Q: The target is the region 4 type 2 domain-containing protein of the bacterial RNA polymerase sigma factor 70 family: MNNETFTRVAEKIRELHSSYADILSLKFFYYYEDEEISRILNITPENVRTRLHRARKSLIRLLSQEQEATNHE

The starting binder is this nanobody: QVQLVESGGGLVQAGGSLRLSCAASGFTISDYNMNWFRRAPGKEREFVAAIISIEDRTFYTDSVQGRFTISRDHAKNTVSLQMNSLRPEDTAVYYCAAIGKRDGKRSEYWGQGTRVTVSA

Here is the predicted structure of the unmutated complex.
């Protein structure tokens, strides 16, 4: 993973709704395990998994929209 | 050599205050998420508070929200926990922990703990 891609992803995470930004950051930038995230955010382990899934999908959608906007055609 | 050393624990009456400190050596706290955990007698270690390395975001367990404040001092390479309105149920050994990534791997460092006793 190169630094430009990492920085771009981090910037897009900060643009998401705070609940999605927090859980993605705790998992991928701050290296907490799901059980720790569950305790930090005071949500169930099932909710950690579900919120991570939704947050990741939102991030991928946002990144895909930016990629198309940078003129593939 | 990496080391975390907690201090500031002691005996205090309910309603009182204590300030815990955690001094780090062998690494820079600015690069790590700093945490306080506690272990009450006969119980498992539980999360108390965290301050995130990049954004200064703080997180607290519900039972201490509004009473405890985590902060850090980059010049002294220390993290602190201000504990106000203490209750007997806050009685525990408090541990400082650093969580981050070193050499591509998750790393965590733990202090030895400082004892806090809150009497009724």
């Amino acid at each position: 993973m190169n630094n430009e891609t990492f920085t771009r992803v981090a910037e897009k995470i900060r643009e998401l709704h705070s609940s999605y930004a927090d859980i993605l950051s705790l998992k991928f930038f701050y290296y907490y395990e799901d059980e720790e995230i569950s305790r930090i955010l005071n949500i169930t382990p099932e909710n950690v998994r579900t919120r991570l899934h939704r947050a990741r999908k939102s991030l991928i959608r946002l990144l895909s929209q930016e990629q198309e906007a940078t003129n593939h055609e | 050599q990496v080391q975390l050393v907690e201090s500031g624990g002691g005996l205090v009456q309910a309603g009182g205050s204590l300030r815990l400190s955690c001094a780090a050596s062998g690494f820079t706290i600015s690069d790590y998420n700093m945490n306080w955990f506690r272990r009450a007698p006969g119980k498992e270690r539980e999360f108390v508070a965290a301050i995130i390395s990049i954004e200064d975001r703080t997180f607290y367990t519900d039972s201490v929200q509004g009473r405890f404040t985590i902060s850090r001092d980059h010049a002294k390479n220390t993290v602190s926990l201000q504990m106000n309105s203490l209750r007997p149920e806050d009685t525990a050994v408090y541990y400082c922990a650093a969580i981050g990534k070193r050499d591509g791997k998750r790393s965590e460092y733990w202090g030895q703990g400082t004892r806090v006793t809150v009497s009724a």

How does it sit, numbering each chain sequentially?

A: Binder N33, N35, I52, I54, I99 and K101 gather around the target's tyrosines Y30, Y31 and Y32, while F47 and F59 lean on its helices. Binder R57 forms a salt bridge with target D22, and R106 with E33 and E36. All structures and outcomes here are computed rather than measured. Each trial makes replacements in the template, the best design so far.

Q: Does N33E+I52L+R106K strengthen binding?

A: No, predicted binding gets weaker, with no reliable pose. Binder N33 and I52 touch target Y30 in the template, and R106 hydrogen-bonds to the Y31 backbone. Lysine keeps the charge but may miss that bond, though no single replacement can be blamed.

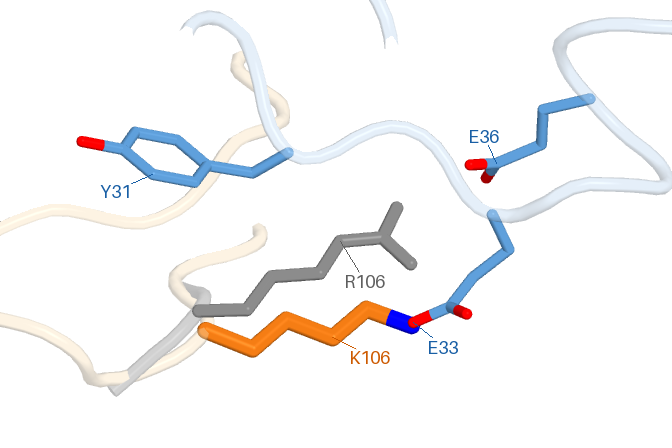
R106K overlaid on the template's pose, with the old side chain gray, the new one orange, and target Y31, E33 and E36 blue. These views use one predicted model apiece and draw its polar contacts as dashes; the text counts only contacts that most of the models share.

Q: Would F59M hurt how the binder sticks?

A: No, it is predicted to help, and becomes the template. In CDR2, methionine keeps target L26 but gives up I40. Binder E55 and R57 gain contacts with Y30, while D62 loses its hydrogen bond to N42, so the benefit may be indirect.

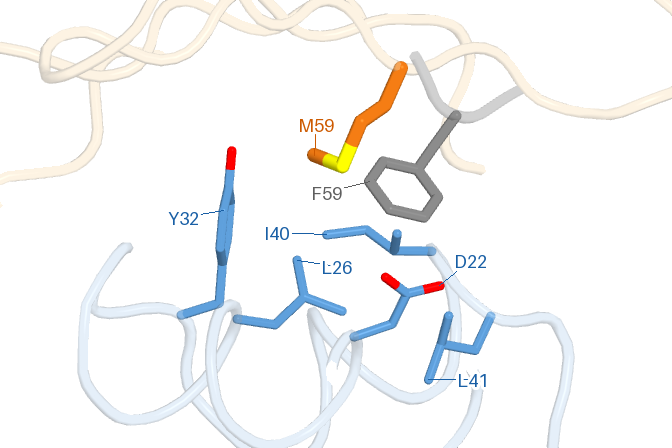
F59M beside target D22, L26, Y32, I40 and L41.

Q: Is N35V+E55Y+R106N stronger than the template, or weaker?

A: Much weaker in the prediction, which cannot place it confidently. The old side chains hydrogen-bond to target Y32, Y30 and Y31 respectively, and neutral asparagine cannot replace R106's salt bridges. Any of these could matter.

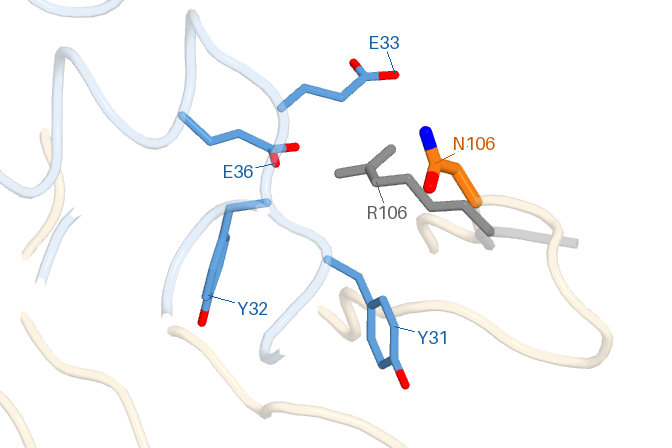
R106N overlaid on the template's pose, near target Y31, Y32, E33 and E36.

Q: What's N33A+K101P likely to do to binding?

A: It is expected to enhance it, and both carry forward. The pose shifts: CDR1 position 33 trades a hydrogen bond to target Y30's backbone for packing against Y30 and Y32, and binder S53's backbone now bonds to Y30. Proline keeps the Y31 contact and may stiffen CDR3. Either could be responsible.

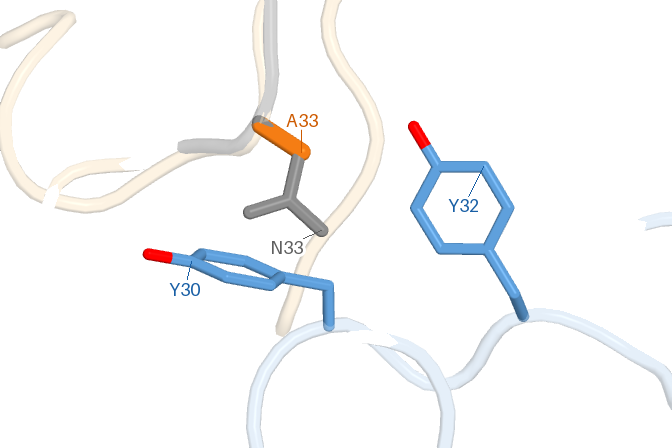
N33A by target Y30 and Y32, with the old binder overlaid on the new pose.

Q: Does A33L+R57Y+G100I strengthen binding?

A: No, modelled binding gets far weaker, and the placement is uncertain. Binder R57's salt bridge with target D22 is removed, and two tiny residues near Y30 grow, possibly crowding it.

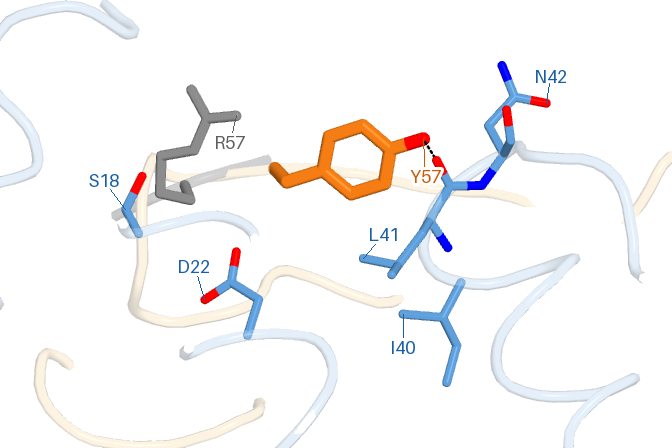
R57Y with target S18, D22, I40, L41 and N42.

Q: Would D31I+R57Q hurt?

A: Yes, it's predicted to hurt badly, leaving no dependable pose. Binder D31 only grazes target Y30, while glutamine lacks the charge R57 offers D22. This trial cannot separate their effects.

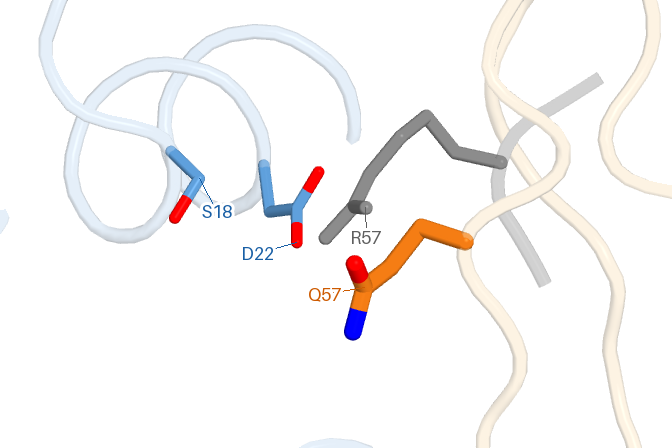
R57Q near target S18 and D22.

Q: Which describes M59V, a stronger binder or a weaker one?

A: A far weaker one, as computed, with no settled pose. The template's methionine lies against target D22, L26 and I40. Short, branched valine probably cannot span that patch.

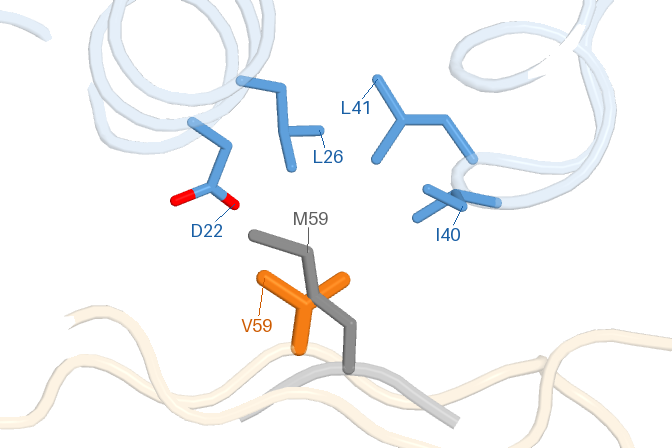
M59V facing target D22, L26, I40 and L41.

Q: What's G100R likely to do?

A: Sharply diminish predicted binding. This CDR3 glycine just brushes target Y30, and no convincing pose emerges with arginine. There may be no room for a large side chain, or the loop may need glycine's backbone freedom.

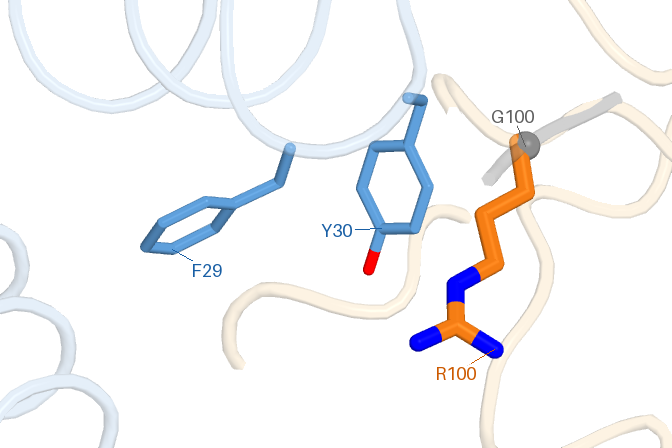
G100R overlaid on the template's pose, by target F29 and Y30.

Q: Does R57S strengthen binding?

A: No, predicted binding stays about the same, so the template keeps R57. Serine swaps the salt bridge with target D22 for a hydrogen bond. The charge therefore seems dispensable, and its loss alone is unlikely to explain the trials containing R57Y and R57Q.

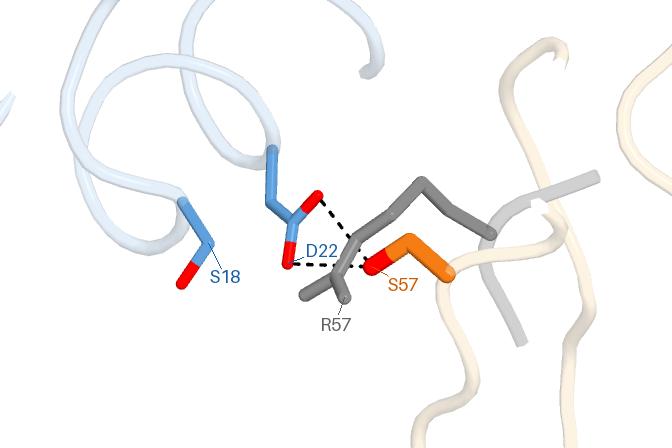
R57S beside target S18 and D22.

Q: Would E55G hurt?

A: No, the prediction is that it helps, so it joins the template. Binder E55 rests against target R14, which glycine hardly reaches, but neighbouring I54 gains packing on S25 and Y30. A more flexible CDR2 may settle closer.

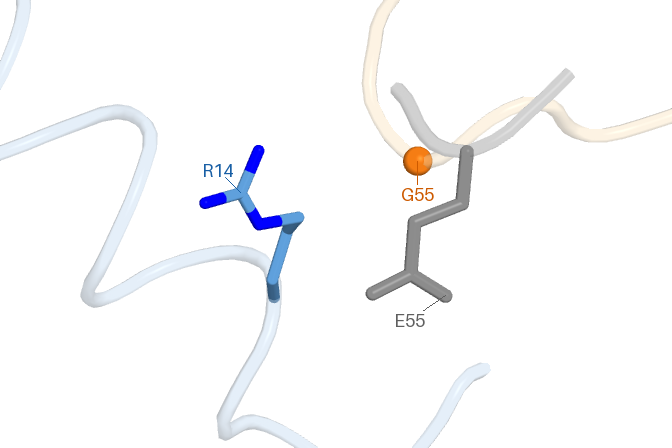
E55G next to target R14.

Q: Is G100R+K105E a stronger binder or a weaker one?

A: Far weaker by prediction, with its position unresolved. Binder G100 and K105 only skim target Y30 and Y31. G100R was damaging alone and may suffice here, leaving the charge reversal's effect unknown.

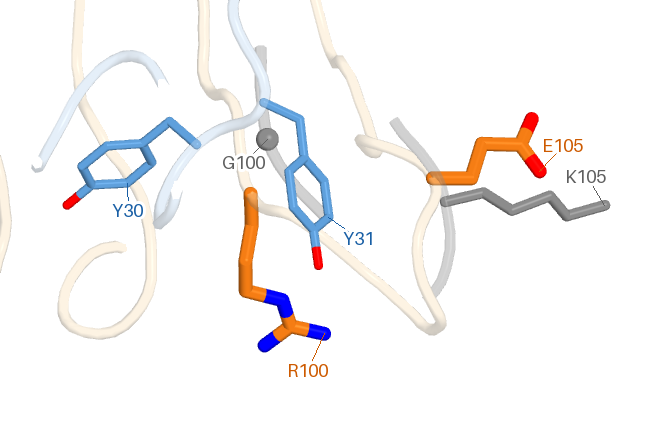
G100R+K105E near target Y30 and Y31.

Q: What should S53D+I99R do to binding?

A: It is expected to diminish it greatly, and no trustworthy pose appears. In the template, S53's backbone bonds to target Y30 and I99 lies against Y32. Putting charges beside these rings may disrupt the fit.

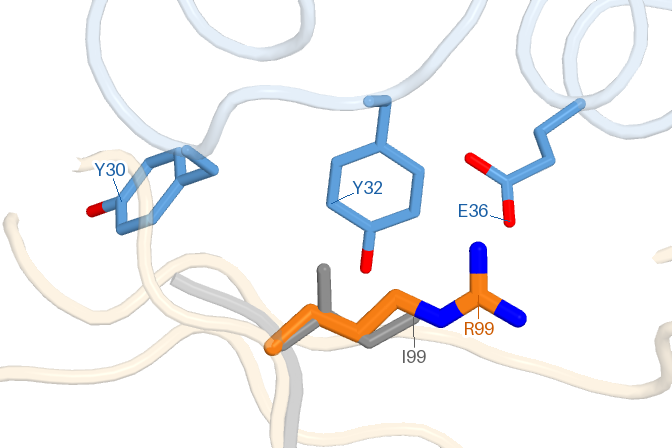
I99R overlaid on the template's pose, with target Y30, Y32 and E36.

Q: Does D31G+M59F+D103N strengthen binding?

A: Yes, predicted binding strengthens, and all three enter the template. Phenylalanine keeps target D22, L26 and I40 and adds L41. Binder position 31 still only grazes Y30, and 103 has no lasting contact before or after. The ring may fill the patch better, but methionine was preferred earlier, so the credit is uncertain.

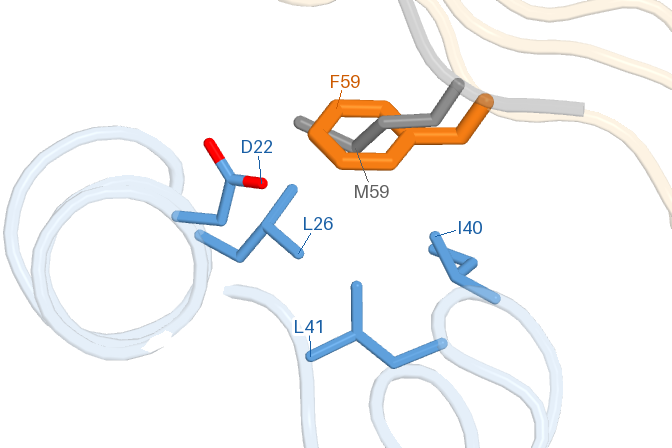
M59F against target D22, L26, I40 and L41.

Q: Would A33Y+I52W+G104V hurt?

A: Yes, severely in the prediction, with no clear pose. Binder A33 and I52 already sit against target Y30, so large rings there probably crowd it. Valine could also strain CDR3 at G104, which lightly touches Y31.

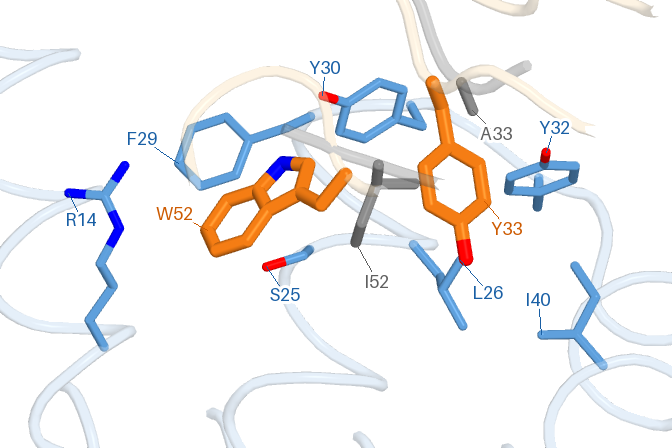
A33Y+I52W among target R14, S25, L26, F29, Y30, Y32 and I40.

Q: Is I54Y stronger than the template, or weaker?

A: Neither; it is modelled to bind equivalently, so I54 stays. Tyrosine retains target S25, F29 and Y30, adds packing on A10, I13 and R14, and hydrogen-bonds to the A10 and R14 backbones. The contacts don't explain why this brings no gain.

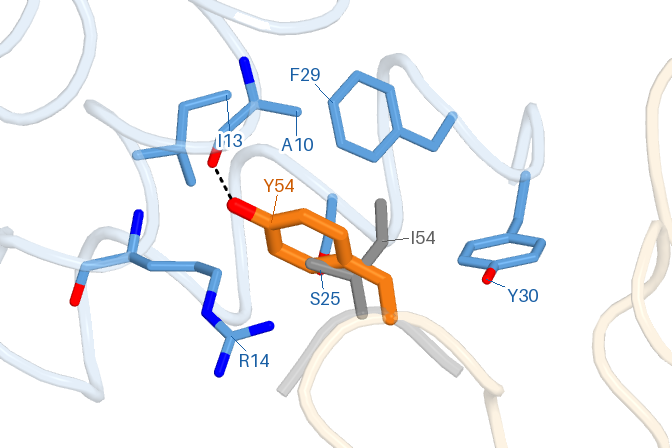
I54Y with target A10, I13, R14, S25, F29 and Y30.

Q: What's R106F likely to do?

A: Greatly diminish predicted binding, leaving the pose in doubt. Binder R106 hydrogen-bonds to target Y31's backbone and pairs with E36. Phenylalanine can do neither, which plausibly explains the drop.

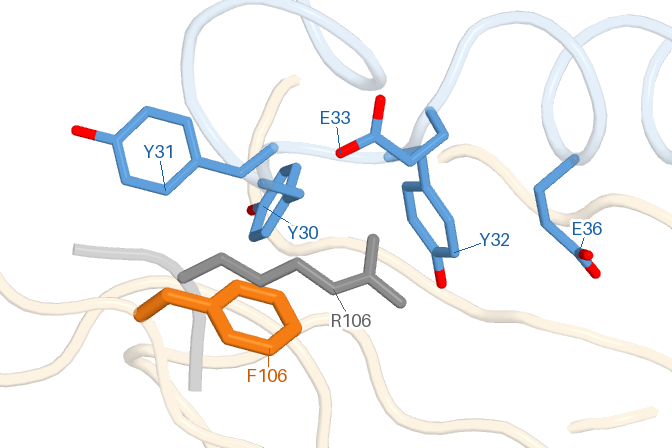
R106F near target Y30, Y31, Y32, E33 and E36.

Q: Which design comes out best overall?

A: The one carrying D31G+N33A+E55G+K101P+D103N, with position 59 back at phenylalanine. It is predicted to bind far better than the start, with a confident interface: QVQLVESGGGLVQAGGSLRLSCAASGFTISGYAMNWFRRAPGKEREFVAAIISIGDRTFYTDSVQGRFTISRDHAKNTVSLQMNSLRPEDTAVYYCAAIGPRNGKRSEYWGQGTRVTVSA

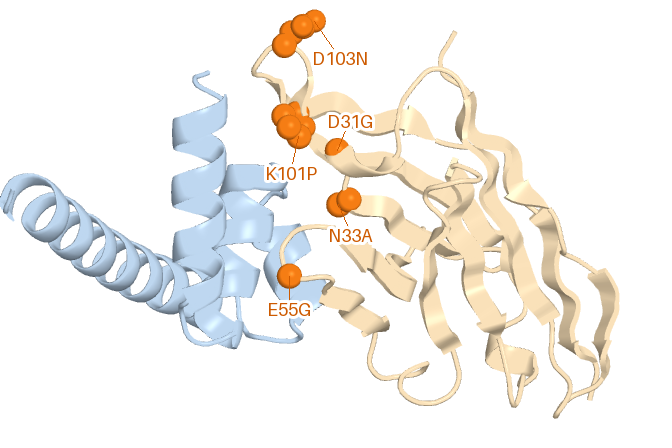
The final complex, with the target pale blue, the binder pale orange and side chains differing from the start as orange spheres.

Q: So what does this target want from a binder?

A: The predictions favor a close fit around target Y30, Y31 and Y32, using nonpolar side chains at binder A33, I52, I54, I99 and P101, plus hydrogen bonds from N35 and the CDR2 backbone. They favor arginine at 106 for target Y31 and E36, and phenylalanine or methionine at 59 for the patch around L26 and I40. Framework F47 and D62 add contacts with target I40 and N42.

Glycine suits binder positions 55 and 100, while 57 accepts arginine or serine opposite target D22, and 54 tolerates tyrosine. The clearest things to avoid are valine at 59, arginine at 100 and phenylalanine at 106. Bulk at 33 and 52, and charge at 53 and 99, also look unfavorable, though that evidence comes only from combined replacements.